Designing a minibinder against an Archangium pentapeptide repeat protein

The site poses a problem of mixed chemistry. Arginines and aspartates lie beside leucines, valines and tyrosines, spread over strands, loops and helices, so a binder has to cover nonpolar surface while accommodating the charges next to it. The target is a pentapeptide repeat-containing protein from Archangium, possibly just one domain of it, and the binder is a helical miniprotein of 78 residues. However plausible they look, all the structures and outcomes here are computed predictions, not measurements.

Target sequence: MWPGNIFFENREIEDEQVELAGAEDQLVYFGPNLTLRRCKVVVRVPGSRLIIRQPRLIDCTIEFKQELRNHRGWVSAVLEGCRFKGRMLGCDFGPFPGYSTGGEHGQVENCDFSEARLDACRFHGCDPRTLRMPRWPCFTFVEPSKNAAELSQLEWPGLFGKVVVAGLGAQPASATGLTYHAPSVAKRMGTTPDELRAILEGLDCIIL

Starting binder sequence: SDDLDDETKEKYDKLFKMLKEYFEADGGFDDEVYDKIEEAIKKLYEENGIKLIEYFKSKADDLSDDIKWRIFNMVLIN

The two are predicted to dock like this:
């Protein structure tokens, strides 16, 4: 007999560890009408089985035990005072109008990503300088679309200029931060983290 | 301009179609499909990464800016 999906909805949870886990054929719904305060959220399911629907997380720690990939759902989450741990790849946080949520968009305020590995992750509608961003070997473009023309005037090693920097102008205006993991992006661009850092360190629009 | 042979173009076209379908899908992204795409990217990128990127740039003109960026991120990162 199939046990059905797992639902965290219509609740307020405080001061607990919350496990987002289940069998391979189960989805985990995180929201709606859900508020967590001072919880440790441990995510054991892959992103494809995690359905995020406007949860409110206040002073929580969120840890991904598997790399979270290309997850669009966090744009619906209200995140205040949260700490994120684990690896995230291609994920968006904050109110990105380009992704429908079926309801309201979320926010990112006073969050700490310093213990996370972020790669190709975007932050919308918030100033990344007010957050604790991961430092080197991660780095963050502040306002990538606004700074794209200036960044294109620099000489970048390998293919980084032609591929990564050339694409910054097309980022949506909502994307106020864009974070890469230097070892990952340098490898495919025919350069090294050290060569990138030598240029990035001198720029006002980079957090590293 | 046509430095790629037909066999290589077919491999690139197949991968590009998989990427387009993955990012254009409604609903959640399937991790098993992601793993297959990632494996194909790694193989083809190791063979000729610069040509793969250039070919995809030439094929992407009709896609939205967000889909373009996501396709190139996946090639860049894994």
């Amino acid at each position: 007999m199939w046990p059905g999906n797992i639902f965290f909805e219509n609740r307020e949870i405080e001061d607990e560890q919350v496990e987002l886990a289940g069998a391979e054929d189960q989805l985990v719904y995180f929201g709606p009408n859900l508020t967590l305060r001072r919880c440790k959220v441990v995510v054991r399911v892959p992103g494809s089985r995690l359905i995020i629907r406007q949860p409110r997380l206040i002073d929580c720690t969120i840890e991904f035990k598997q790399e979270l990939r290309n997850h669009r759902g966090w744009v619906s989450a209200v995140l205040e005072g949260c700490r994120f741990k684990g690896r995230m790849l291609g994920c968006d946080f904050g109110p990105f109008p380009g992704y429908s949520t079926g309801g309201e968009h979320g926010q990112v305020e006073n969050c700490d990503f310093s213990e996370a590995r972020l790669d190709a992750c975007r932050f919308h509608g918030c100033d990344p300088r007010t957050l604790r961003m991961p430092r080197w070997p991660c780095f963050t473009f502040v306002e990538p679309s606004k700074n794209a023309a200036e960044l294109s005037q620099l000489e970048w090693p390998g293919l980084f200029g032609k591929v990564v920097v050339a694409g910054l102008g097309a980022q949506p205006a909502s994307a106020t931060g864009l974070t890469y993991h230097a070892p990952s992006v340098a490898k495919r661009m025919g350069t090294t983290p050290d060569e990138l850092r030598a240029i990035l360190e001198g720029l006002d629009c980079i957090i590293l | 301009s046509d430095d790629l042979d037909d066999e290589t173009k077919e491999k690139y076209d197949k991968l590009f179609k998989m990427l387009k379908e993955y990012f254009e899908a409604d609903g959640g992204f399937d991790d098993e499909v992601y793993d297959k795409i990632e494996e194909a990217i790694k193989k083809l990128y190791e063979e000729n990464g610069i040509k793969l990127i250039e070919y995809f740039k030439s094929k992407a003109d009709d896609l939205s800016d967000d889909i373009k960026w996501r396709i190139f991120n996946m090639v860049l990162i894994n």

In the starting model, the binder's fourth helix lies against the target's Asp92, Tyr99, Arg122 and Leu178, and ends beside target Arg188 and Met189. The first two helices and the loop between them meet the target loop bearing Arg69 and Asn70, while the third helix rests on target Leu159 and Val163. Each variant is made from the running best, initially this design, and compared with it.

The variant p.Ile41His, in the binder's second helix, ranks about the same and is not kept. Isoleucine only grazes target Arg188, and histidine finds no steady partner. The pose shifts: binder Asn73 gains a backbone hydrogen bond to Arg188, and binder Met74 settles against target Leu89 and Gly90 as binder Ile77 leaves Leu89. These exchanges seem to cancel out.

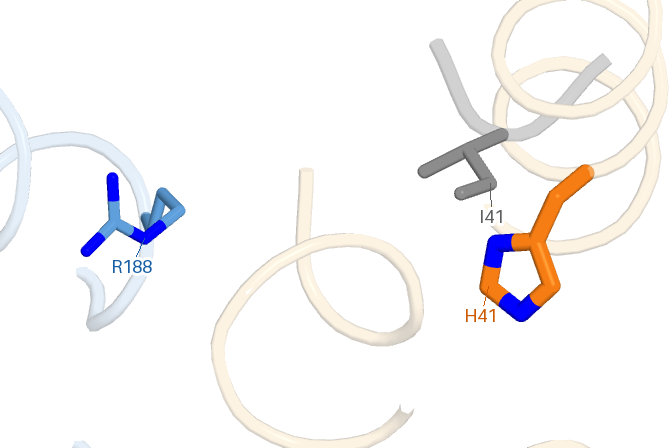
The edit p.Ile41His near target Arg188, with the old side chain gray, the new one orange and target residues blue. Dashes in these pictures mark polar contacts in a single prediction; the text counts only contacts that most of the models share.

With p.Val75Glu, in the fourth helix, the design ranks worse. Binder Val75 hydrogen bonds to target Arg188 through its backbone, and the variant cannot be placed with confidence. Glutamate might seem a natural partner for arginine, but that bond needs no side-chain charge, and losing the nonpolar valine may disturb the end of the helix.

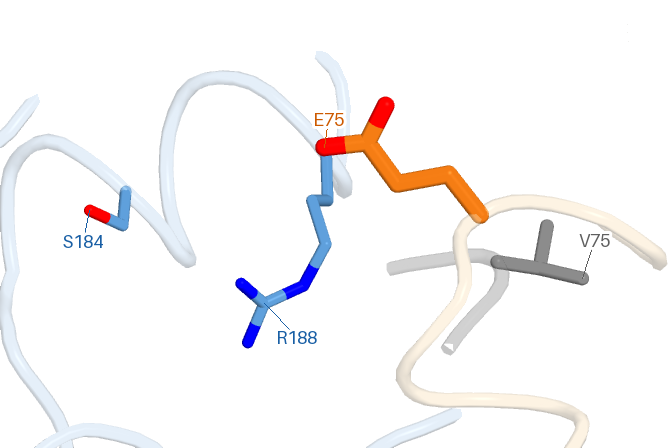
The edit p.Val75Glu with target Ser184 and Arg188.

Earlier in the same helix, p.Arg70Thr ranks far worse. Binder Arg70 forms a salt bridge with target Asp92 and hydrogen bonds to target Tyr99 and the backbone of Gly90, despite the nearby positive charges of target Arg72 and Arg122. Threonine gives no reliable pose, probably because it has neither the reach nor the charge to serve these partners.

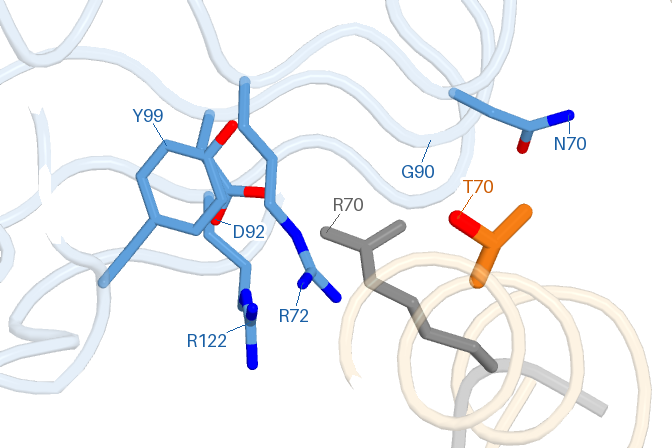
The edit p.Arg70Thr among target Gly90, Asp92, Tyr99 and Arg122.

In the first helix, p.Phe23Arg also ranks far worse. Binder Phe23 lays its ring against target Asn70, and its backbone hydrogen bonds to target Arg72. With arginine the docking becomes uncertain. The likely cost is the loss of a broad hydrophobic face, perhaps compounded by a new positive charge near Arg72.

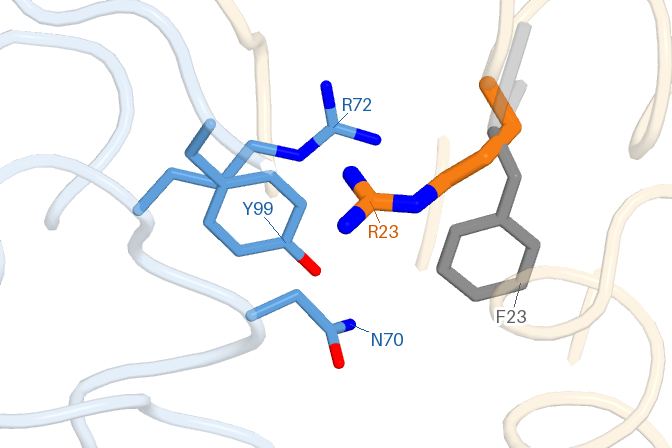
The edit p.Phe23Arg, laid onto the earlier design's pose, with target Asn70, Arg72 and Tyr99.

The variant p.Arg70Leu ranks far worse than the running best, with no dependable pose. Leucine removes the like-charge crowding, but cannot replace arginine's bonds to target Gly90, Asp92 and Tyr99. Those bonds appear to outweigh any repulsion.

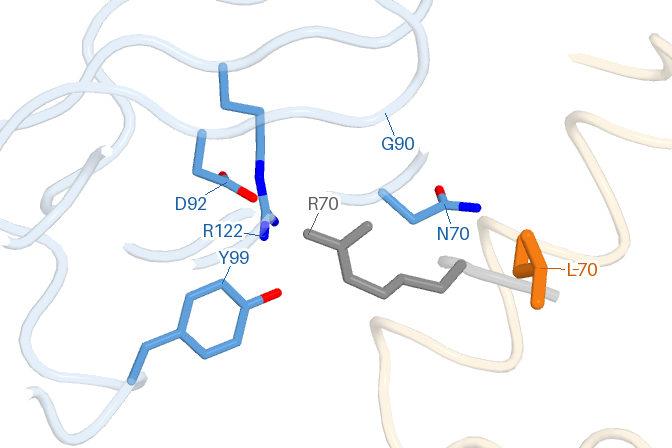
The edit p.Arg70Leu, overlaid on the earlier pose, with target Gly90, Asp92 and Tyr99.

Introducing p.Phe23His gives a design that ranks worse. Histidine only brushes target Asn70 and lacks the backbone bond to target Arg72. Binder Phe29 and Tyr34 lose their packing on target Asn70 and Arg69, and binder Asp66 its hydrogen bond to target Tyr99. New contacts, including a salt bridge from binder Glu38 to target Arg69, do not make up the difference. A small polar ring seems a poor substitute for phenylalanine, though less disruptive than arginine.

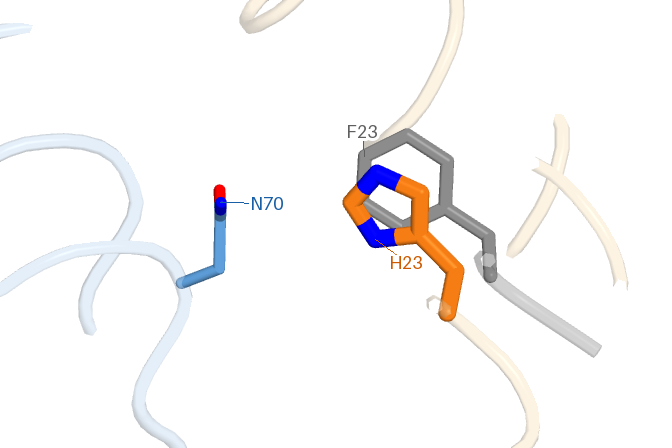
The edit p.Phe23His beside target Asn70.

In the second helix, p.Tyr45Met leaves the ranking essentially unchanged and is not adopted. Binder Tyr45 lies against target Arg188 and hydrogen bonds to its backbone, whereas methionine makes no lasting contact. The tyrosine's interactions evidently add little, perhaps because the end of the fourth helix already holds that arginine.

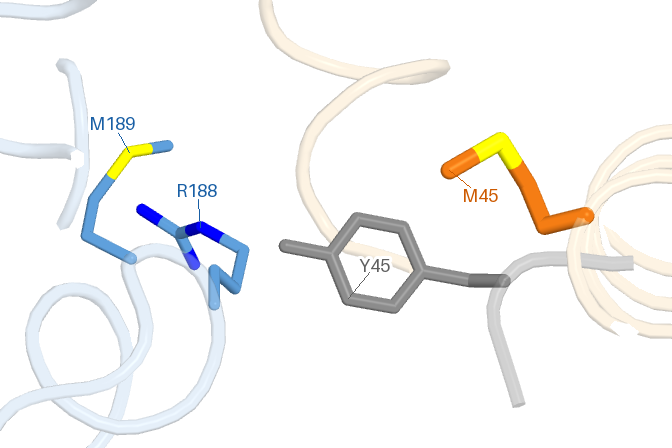
The edit p.Tyr45Met with target Arg188 and Met189.

With p.Arg70Trp the design ranks far worse, and its placement is unresolved. Tryptophan is large and can donate a hydrogen bond, but its rigid, neutral ring cannot form arginine's salt bridge with target Asp92. Size alone does not seem to be enough.

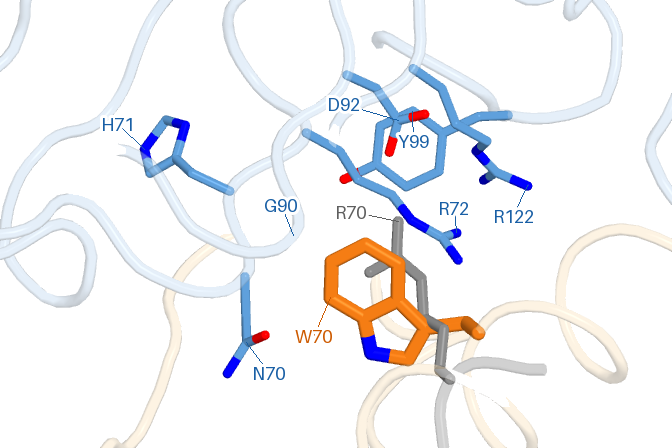
The edit p.Arg70Trp among target Arg72, Asp92, Tyr99 and Arg122.

The variant p.Arg70Val likewise ranks far worse, without a trustworthy pose. Valine is short, has no polar group to offer target Gly90, Asp92 or Tyr99, and suits a helix less well than arginine.

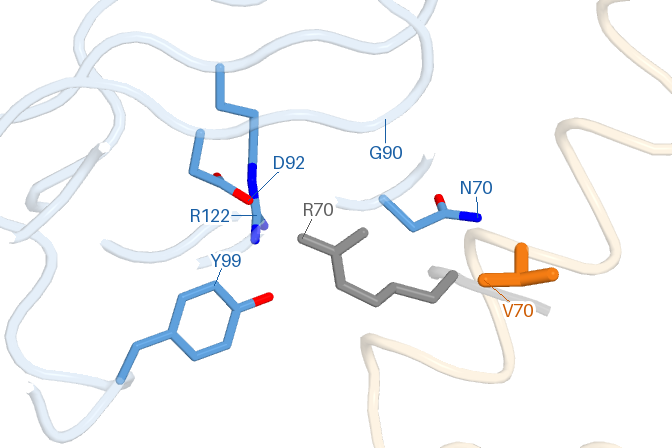
The edit p.Arg70Val, superposed on the earlier pose, with target Gly90, Asp92 and Tyr99.

For p.Arg70Tyr, too, the design ranks far worse and does not dock convincingly. A hydroxyl on a ring cannot reproduce the spread of donors on a guanidinium group. Every replacement tried here is neutral, which suggests that the polar patch around target Asp92 wants a positive charge on a long, flexible arm.

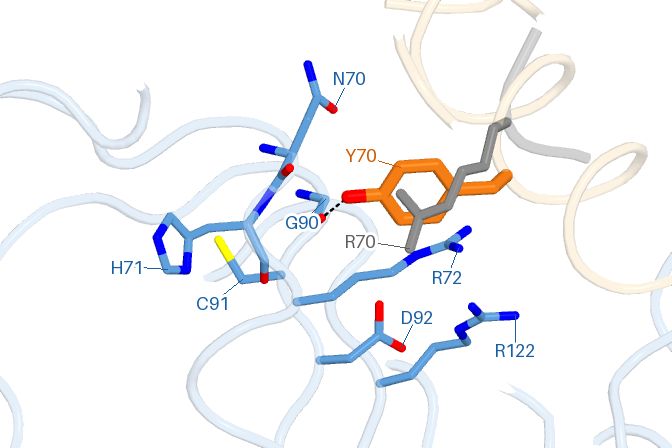
The edit p.Arg70Tyr with target Gly90, Asp92 and Arg122.

In the third helix, p.Lys57Asp ranks far better and becomes the running best. Binder Lys57 hydrogen bonds to the backbone of target Lys162, while aspartate has no steady contact. Elsewhere, binder Leu76 gains packing against target Val164, and binder Arg70 no longer sits close to target Arg72. A plausible reading is that reversing the charge near a target lysine improves the electrostatics and lets the binder seat more comfortably, which is worth more than the lost bond.

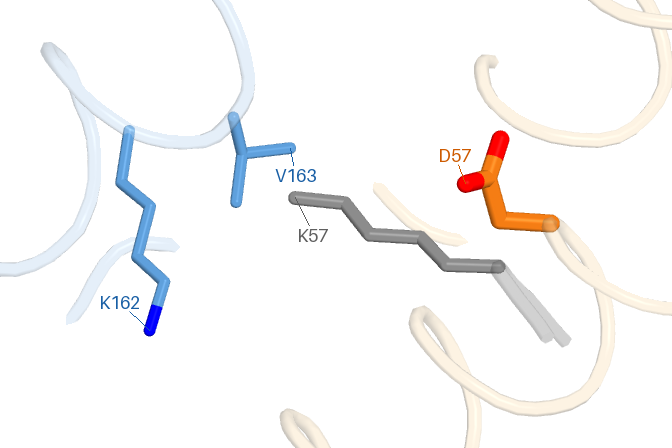
The edit p.Lys57Asp near target Lys162 and Val163.

Adding p.Gly28Pro, in the loop between the first two helices, gives a design that ranks better, and the edit is carried forward. Glycine hardly reaches target Gly47 and Ser48, but the proline ring nestles against Ser48 and Ile51. It supplies nonpolar surface where there was no side chain, and may also stiffen the loop.

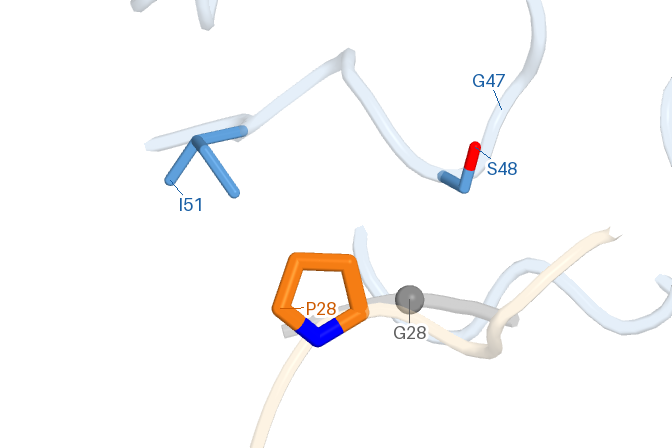
The edit p.Gly28Pro with target Gly47, Ser48 and Ile51.

The variant p.Met74Phe, in the fourth helix, ranks worse. Methionine lightly touches target Asn70 and Arg188, phenylalanine keeps no regular contact, and neighboring binder Asn73 loses its packing on target Ala120. The rigid ring may fit less easily than a flexible chain and nudge the helix.

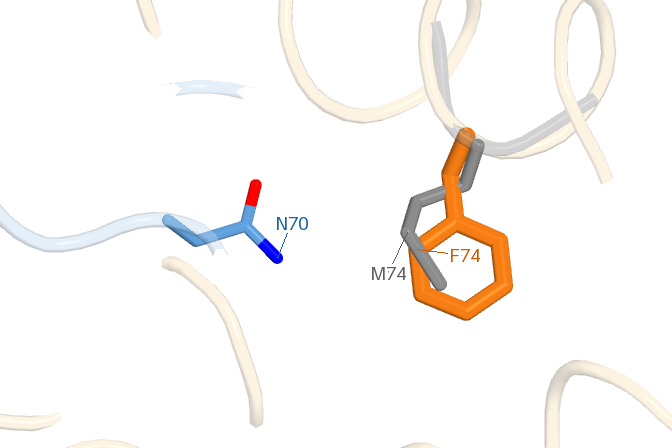
The edit p.Met74Phe near target Asn70.

Back in the first helix, p.Tyr22Trp ranks far worse. In the running best, binder Tyr22 hydrogen bonds to target Asn70, which tryptophan only skims. Binder Phe29 gains a backbone bond to target Ser48 but comes off Asn70 and Arg72, and binder Pro28 loses target Ile51. The bulkier ring, lacking the hydroxyl, appears to unseat the adjacent binder loop.

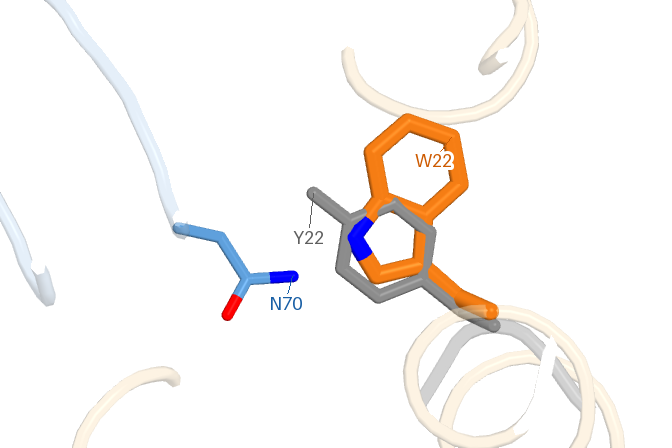
The edit p.Tyr22Trp beside target Asn70.

At the binder's C-terminus, p.Asn78Trp ranks far worse as well. Asparagine makes a backbone hydrogen bond to target Arg188, and tryptophan has no stable contact. Binder Ile77 picks up packing on Arg188, but binder Asn73 loses both target Ala120 and a hydrogen bond to target Tyr180. A large ring with nothing to rest on probably disturbs how this end of the binder sits.

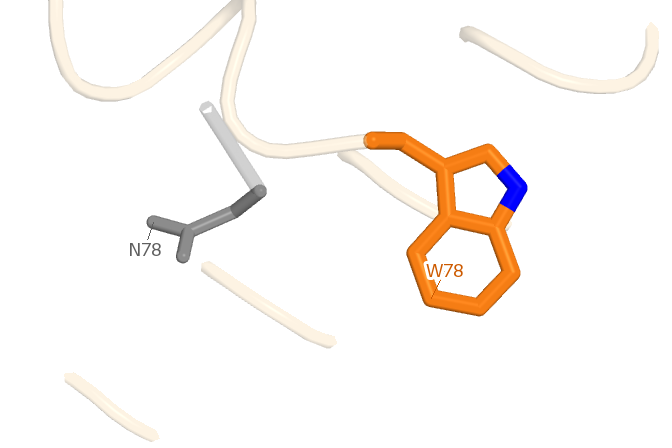
The edit p.Asn78Trp, with the old binder laid onto the new pose and no target residue close enough to draw.

With p.Val33Glu, in the second helix, the design ranks better and takes over as the running best. Neither side chain steadily touches the target, and the only other change is the loss of the hydrogen bond from binder Asn73 to target Tyr180, so the contacts do not explain the gain. Glutamate may favor the start of the helix, or complement the site's arginines from a distance.

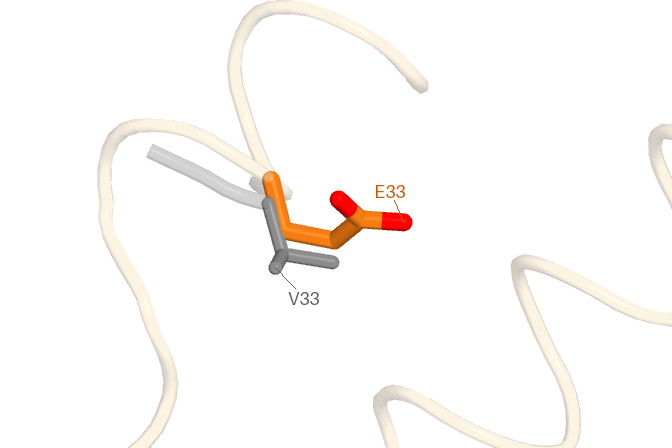
The edit p.Val33Glu, with no target residue near enough to be shown.

The variant p.Asp57Arg ranks worse, so aspartate stays. Where aspartate has no steady partner, arginine restores the hydrogen bond to the backbone of target Lys162, but binder Met74 and Ile77 lose their backbone bonds to target Arg188. Both positive residues tried here make the Lys162 bond and both trail aspartate, supporting the idea that charge matters more than this contact.

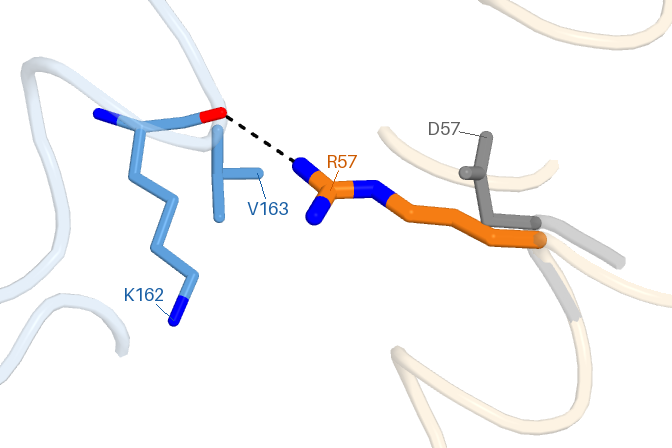
The edit p.Asp57Arg near target Lys162 and Val163.

The best design overall is p.Gly28Pro + p.Val33Glu + p.Lys57Asp. It ranks far better than the start, and its interface is predicted with confidence.

Final binder sequence: SDDLDDETKEKYDKLFKMLKEYFEADGPFDDEEYDKIEEAIKKLYEENGIKLIEYFDSKADDLSDDIKWRIFNMVLIN

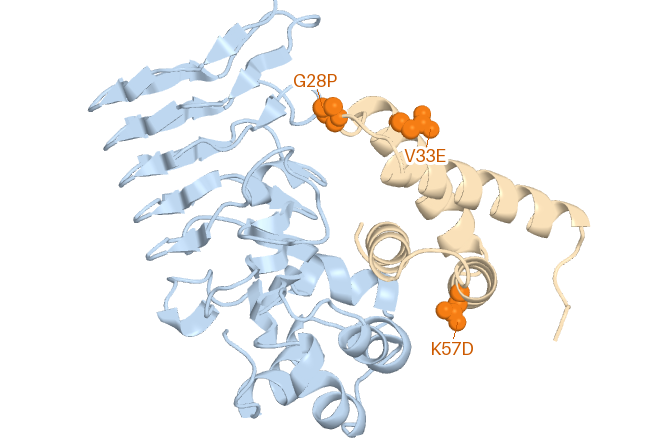
The whole final complex, with the target pale blue, the binder pale orange and the side chains that differ from the start as orange spheres.

The predictions favor a binder anchored by its fourth helix, with arginine at position 70 reaching target Asp92, Tyr99 and Gly90. Beside it, binder Asp66 pairs with target Arg122, Trp69 covers target Ala120 and Leu178, and Leu76 meets target Val163 and Met189, though these positions are untested by edits. The backbone of binder residues 74, 75 and 77 holds target Arg188, and this end fares best with Met74, Val75 and Asn78 left in place. Around target Asn70, the models prefer phenylalanine at binder position 23 and tyrosine at 22, with proline at 28 against target Ser48 and Ile51. Acidic side chains are favored at binder positions 33 and 57 even without direct contact, while 41 and 45 tolerate the changes tried. To preserve predicted binding, avoid a neutral residue at binder position 70, a polar one at 23, a positive one at 57, glutamate at 75, and larger rings at 22, 74 or 78.